# Reading a minibinder interface on a hydrogenase maturation protease

The target, a hydrogenase maturation protease from Nostocales: MQPVIVIGYGNELRGDDAIGQQVAKVVKYWCLSSVESIAIHQLTPELAEPLANSRLAIFVDACINSQSHEVQVQPLLPNESNTINPHTSDPRTLLSLAQFLYGNSPKAWLITVPGENFKLCDRISLTAQKGITTALSKIMQILEQNNNSWMNSE

The starting minibinder, 67 residues long: QLTEEEQLELIARFYIRLRKRAREARERGDDEEVDILLRFIERFMDIYGSPETLEFMERIEREEEEQ

Structure prediction before any mutation:
Amino acid sequence: MQPVIVIGYGNELRGDDAIGQQVAKVVKYWCLSSVESIAIHQLTPELAEPLANSRLAIFVDACINSQSHEVQVQPLLPNESNTINPHTSDPRTLLSLAQFLYGNSPKAWLITVPGENFKLCDRISLTAQKGITTALSKIMQILEQNNNSWMNSE
Amino acid sequence: QLTEEEQLELIARFYIRLRKRAREARERGDDEEVDILLRFIERFMDIYGSPETLEFMERIEREEEEQ
């Protein structure tokens, strides 16, 4: 069975932009079999290979200026362009790269968590803390809907 | 969490694999794939071609030539 990959990204020195990495670190701590969790400063092209080797990918990012102030969960598809781009700030660009280079792209979700403070700061806001909890709940729901066998401890 | 050095090495190895793939495509005569890969590599080097990354690239290439 191919693994599930969780990628949380953002700048931990910029307040609530740390949300993605914090979520990924908690998921890593769950020690779920066949779930790989990566906390990273920014999305870079070499991530295309582990994405291509996974059956499910969950990206976690902070968002600025959210009108709803709610955690959002949306499906992702690779871009339809026949061109590939090493500027991979958009996870859809990584999915397209995985498809082009390795012939496979996982089923993918993006979870966006609203933040309030993105200034140079090593703390996250109370809103961000609540969003992290909600994002973790959404990840567990996605994992359960896609196969419960890896929820067991090894 | 990856260290900065570990991430630079992964980026360098990715670049090396891209170059190999472009050479193989050229050997097959797949001109469309060659063009796509060479344009991608050029843009990739604009973004990731720091002196530190280039040093890793050169070291890894020397190691592979010794094999």

The site combines nonpolar target residues (Pro45, Ile84, Pro86, Leu97, Phe100, Leu101) with the acidic Glu46 and Glu49. Two binder helices cover it, the first presenting Phe14 and Leu18, the second Ile36 and Phe40. All structures and outcomes here come from computation, not experiment.

## 1. E32R + F40Y

E32R + F40Y is predicted to stabilize the complex and is carried forward. The binder shifts, and its Tyr40 keeps target Pro86 and Leu97 while trading Ile84 and Asn85 for Pro45. Binder Leu10 gains target Glu49 and Pro50, while binder Arg17 loses its salt bridge and Phe44 its packing. Position 32 has no steady contact either way, but neither substitution is tested alone.

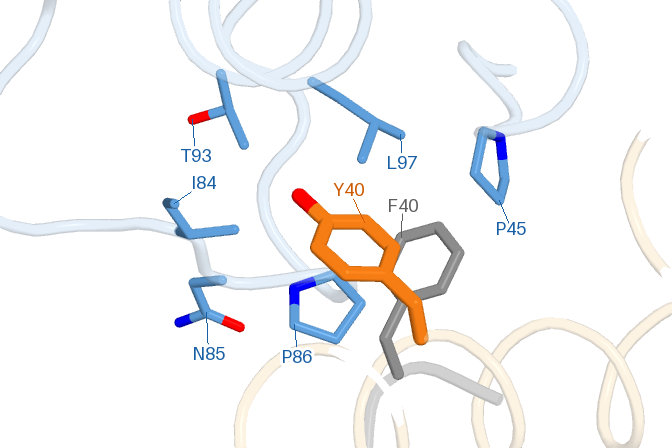
F40Y near target Pro45, Pro86 and Leu97, with the old binder laid onto the new pose (old side chain gray, new orange, target blue). Only one of the repeated predictions is pictured each time, with dashes for its possible hydrogen bonds; the description keeps to bonds found in a majority of the models.

## 2. F14Y + E33D

F14Y + E33D underperforms badly in silico, yielding no reliable binding pose. Binder Phe14 had rested against target Pro45, Glu46, Leu97 and Leu101, and binder Glu33 against target Phe100. Burying a hydroxyl may be costly, as may aspartate's poor fit to helices.

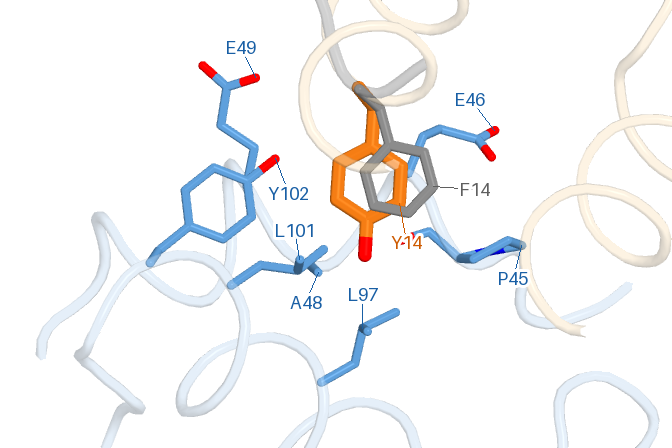
F14Y laid onto the earlier pose, among target Pro45, Glu46, Leu97 and Leu101.

## 3. Q1S + E33A

Q1S + E33A outperforms the best design so far in silico and replaces it. Like glutamine, Ser1 hydrogen-bonds to the backbone of target Ser37 and Ala39, and it also touches Lys28. Ala33 still meets target Phe100, plausibly suiting that ring better than a charged residue. Elsewhere, binder Tyr40 gains a hydrogen bond to the backbone of target Asn85.

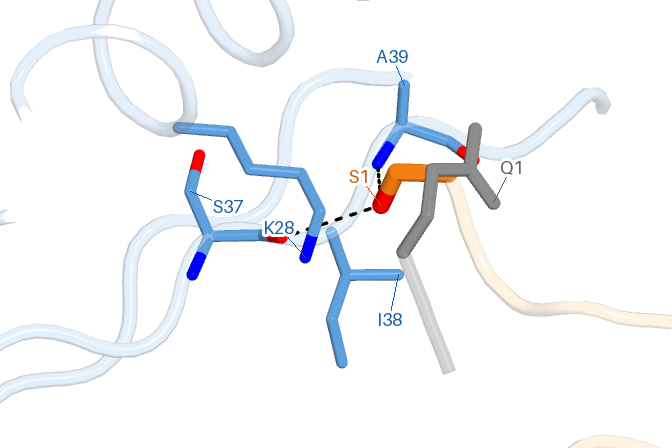
Q1S beside target Lys28, Ser37 and Ala39.

## 4. R13Q + L37I

R13Q + L37I is predicted to destabilize the complex severely, and the binder cannot be placed with confidence. Glutamine lacks the charge for binder Arg13's salt bridge to target Glu49. Isoleucine branches nearer the backbone and may fit poorly where Leu37 met target Phe100.

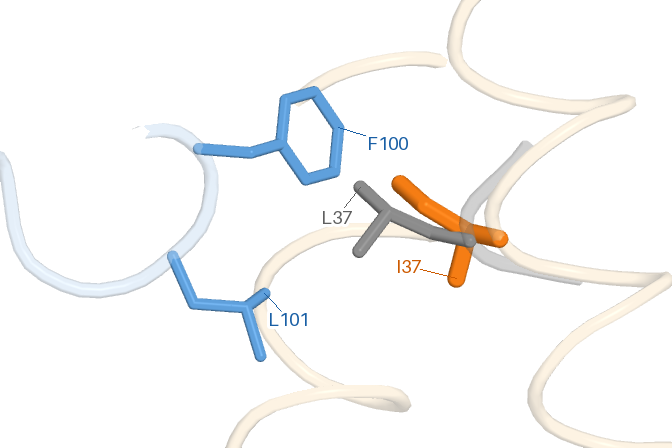
L37I beside target Phe100 and Leu101.

## 5. A33L + Y40W

With A33L + Y40W, the binder underperforms in silico. Leu33 retains the contact with target Phe100. Trp40 keeps target Ile84, Pro86 and Leu97 and adds Thr88, but gives up Pro45 and the Asn85 hydrogen bond, suggesting that a larger ring does not replace tyrosine's fit.

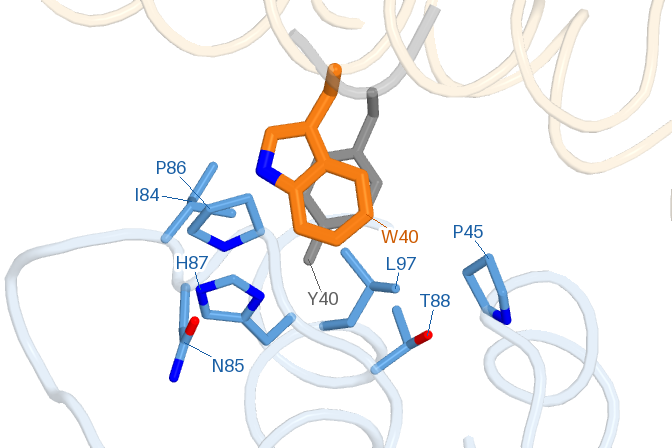
Y40W among target Ile84, Pro86, Thr88 and Leu97.

## 6. I11L + R43H

I11L + R43H is predicted to stabilize the complex, so both substitutions are kept. Leu11 lies against target Glu46, as isoleucine did. His43 preserves packing with target Pro86 and His87 without arginine's hydrogen bond, and binder Tyr48 loses its hydrogen bond to target Glu46. These contacts do not explain the gain.

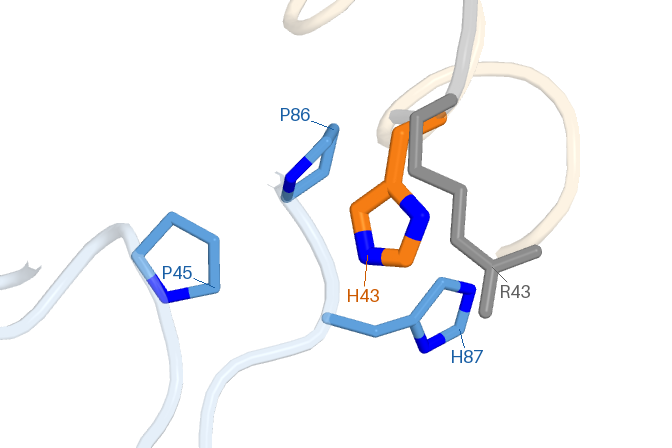
R43H beside target Pro86 and His87.

## 7. E4R + Y48R

The E4R + Y48R mutant underperforms in silico. Position 4 has no lasting contact before or after. Tyr48 only grazed target Glu46, whereas Arg48 forms a salt bridge with it and touches target Thr44. An exposed ion pair may barely repay the cost of displacing water, though the reason for the decline is unclear.

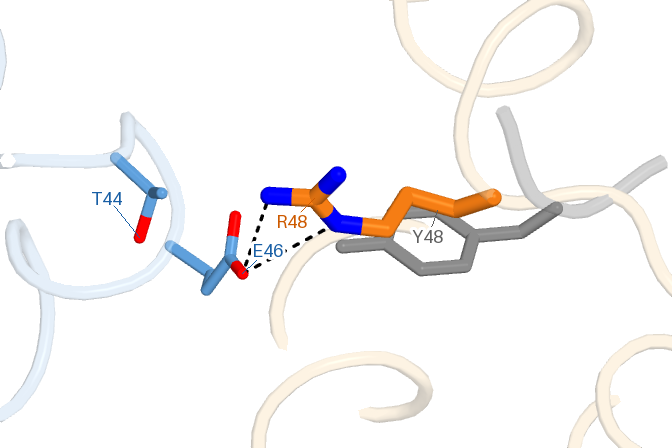
Y48R near target Thr44 and Glu46.

## 8. V34E + D35S

V34E + D35S leaves predicted stability essentially unchanged and is not adopted. Neither position holds a steady target contact in either design, which may explain the tolerance. Elsewhere, binder Arg32 and His43 gain hydrogen bonds to the target backbone, while binder Leu10 loses target Glu49.

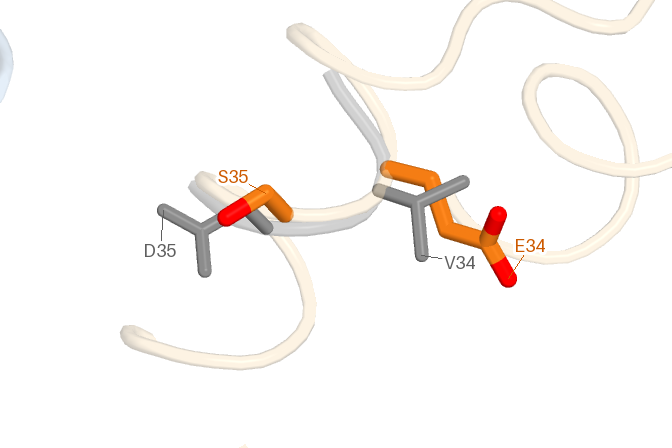
V34E + D35S, with no target residue near enough to draw.

## 9. A12G + Y48R

Strong destabilization is predicted for A12G + Y48R. Arg48 again turns a glancing contact with target Glu46 into a salt bridge. Position 12 has no steady partner either way, but glycine's flexibility could weaken the first helix.

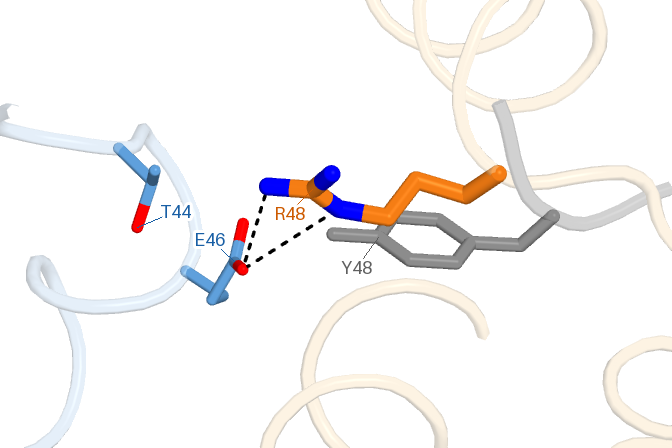
Y48R with target Thr44 and Glu46.

## 10. L2Y + Y40K

L2Y + Y40K underperforms by a wide margin in silico, without a dependable pose. Binder Leu2 only brushed target Glu36. Tyr40, however, nestled among target Pro45, Ile84, Pro86 and Leu97 and hydrogen-bonded to the backbone of Thr83 and Asn85. A charged lysine probably suits this largely nonpolar pocket poorly.

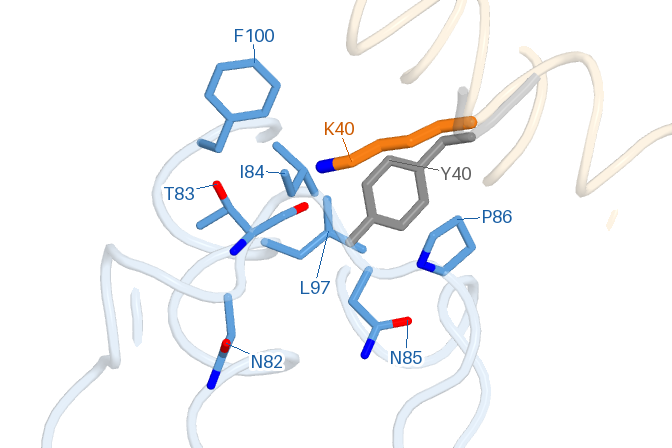
Y40K laid onto the earlier pose, near target Ile84, Asn85, Pro86 and Leu97.

## 11. L37A + Y48R

L37A + Y48R is predicted to destabilize the complex greatly. Arg48 once more pairs with target Glu46. Ala37 still touches target Phe100 but offers less nonpolar surface than leucine. The milder decline in mutant 7, which shares Y48R, suggests that shrinking Leu37 contributes.

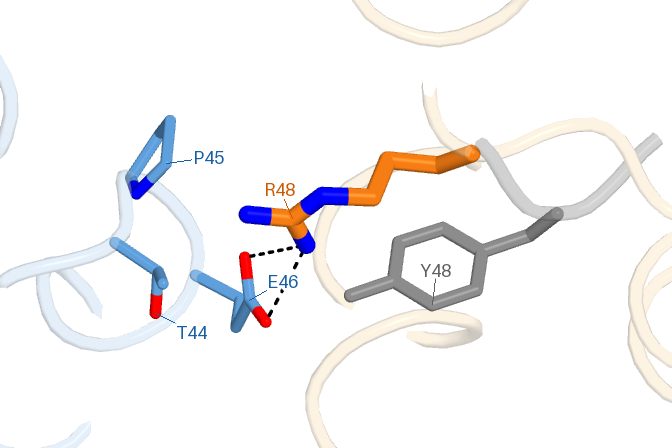
Y48R alongside target Thr44, Pro45 and Glu46.

## 12. R32I + Y40M

In silico, R32I + Y40M falls far below the best design so far. Ile32 loses arginine's faint contact with target Ile84. Met40 retains target Ile84 and Leu97 but loses both prolines and the backbone hydrogen bonds, so hydrophobic character alone seems insufficient here.

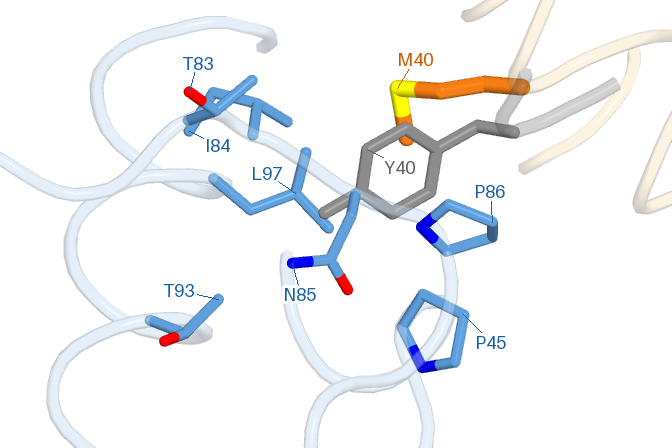
Y40M among target Pro45, Ile84, Pro86 and Leu97.

## 13. S1N + L10A

S1N + L10A is predicted to destabilize the complex. Asn1 hydrogen-bonds to target Lys28 instead of the Ala39 backbone. Leu10 had covered target Glu46, Glu49 and Pro50, whereas alanine scarcely reaches Glu49. Binder Arg13 and Phe14 also lose some packing, hinting at a looser first helix.

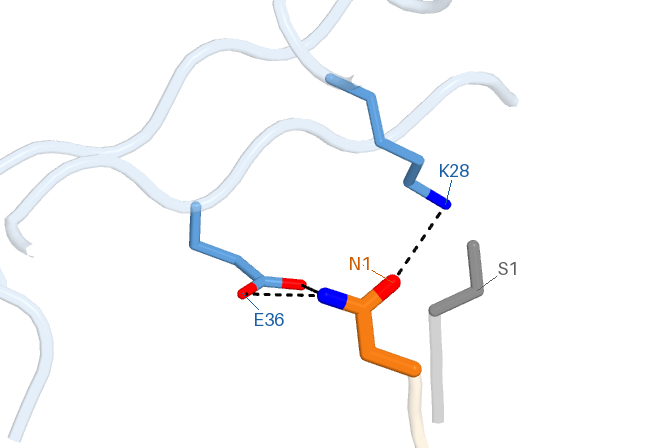
S1N near target Lys28 and Glu36, with the old binder laid onto the new pose.

## 14. L18F + Y40H

L18F + Y40H underperforms sharply in silico, and no trustworthy pose emerges. Phenylalanine may crowd target Leu101, which binder Leu18 had touched. Histidine is shorter and more polar than Tyr40 and may not span the pocket to the target backbone.

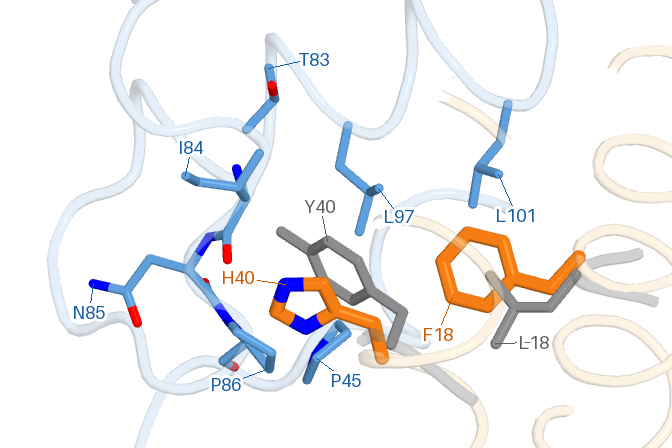
L18F + Y40H laid onto the earlier pose, near target Ile84, Pro86, Leu97 and Leu101.

## 15. I36H + L37N

For I36H + L37N, the prediction is a much less stable complex with an uncertain pose. Both original side chains leaned on target Phe100, and Ile36 also met target Ile84. Polar replacements probably match this greasy surface poorly.

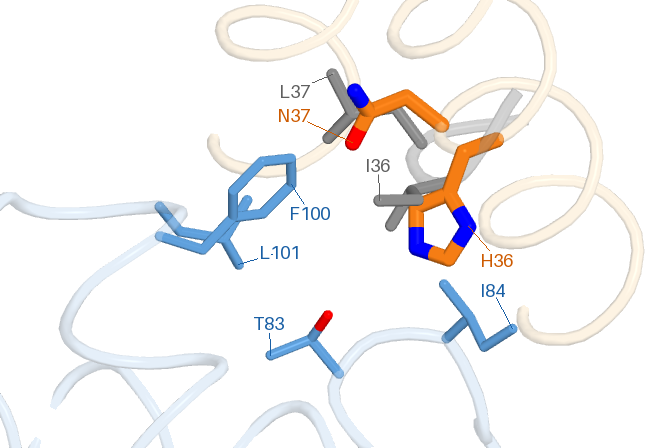
I36H + L37N laid onto the earlier pose, beside target Ile84 and Phe100.

## 16. A33T + Y40M

A33T + Y40M underperforms heavily in silico and has no convincing pose. Threonine favors helices less than Ala33, which sat against target Phe100. Methionine again removes the ring and hydroxyl of binder Tyr40, a plausible cause shared with mutant 12.

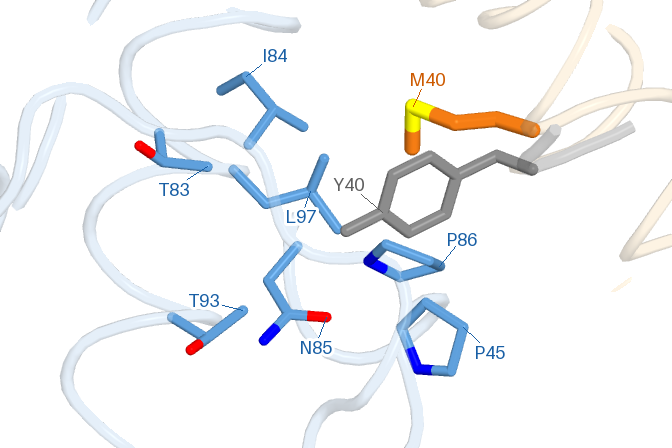
Y40M near target Thr83, Asn85, Pro86 and Leu97.

## What this target wants from a binder

The best design overall is mutant 6, which carries Q1S + I11L + E32R + E33A + F40Y + R43H. It far outperforms the start in silico, with a confidently predicted interface.

Its sequence: SLTEEEQLELLARFYIRLRKRAREARERGDDRAVDILLRYIEHFMDIYGSPETLEFMERIEREEEEQ

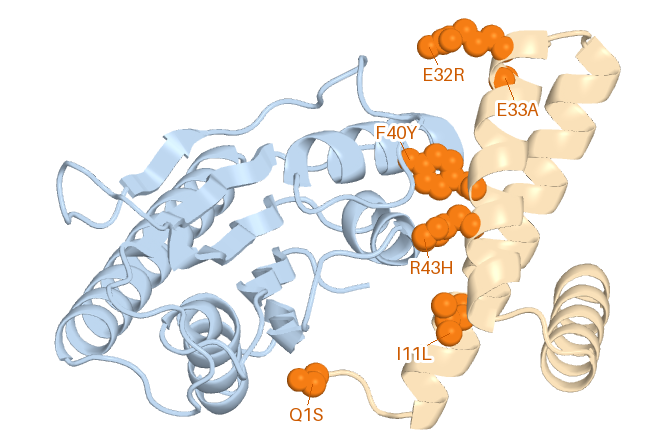
The final complex, with the target pale blue, the binder pale orange and side chains that differ from the start as orange spheres.

Because substitutions come in pairs, preferences at single positions are inferences. On the second helix, the predictions favor tyrosine at binder position 40, combining a ring against target Pro45, Ile84, Pro86 and Leu97 with hydrogen bonds to the loop backbone. They also favor nonpolar binder Ala33, Ile36 and Leu37 around target Phe100, and accommodate binder His43 beside target Pro86 and His87.

On the first helix, they favor binder Phe14 and Leu18 against target Leu101, leucines at 10 and 11 over target Glu46, and binder Arg13 opposite target Glu49. At the binder's tip, Ser1 offers a hydrogen bond to the target backbone.

The predictions disfavor mutants that replace Tyr40, add polarity at binder positions 14, 36 or 37, shrink Leu10 or Leu37, or put glycine at 12. Every mutant with Arg48 also underperforms, despite its new salt bridge.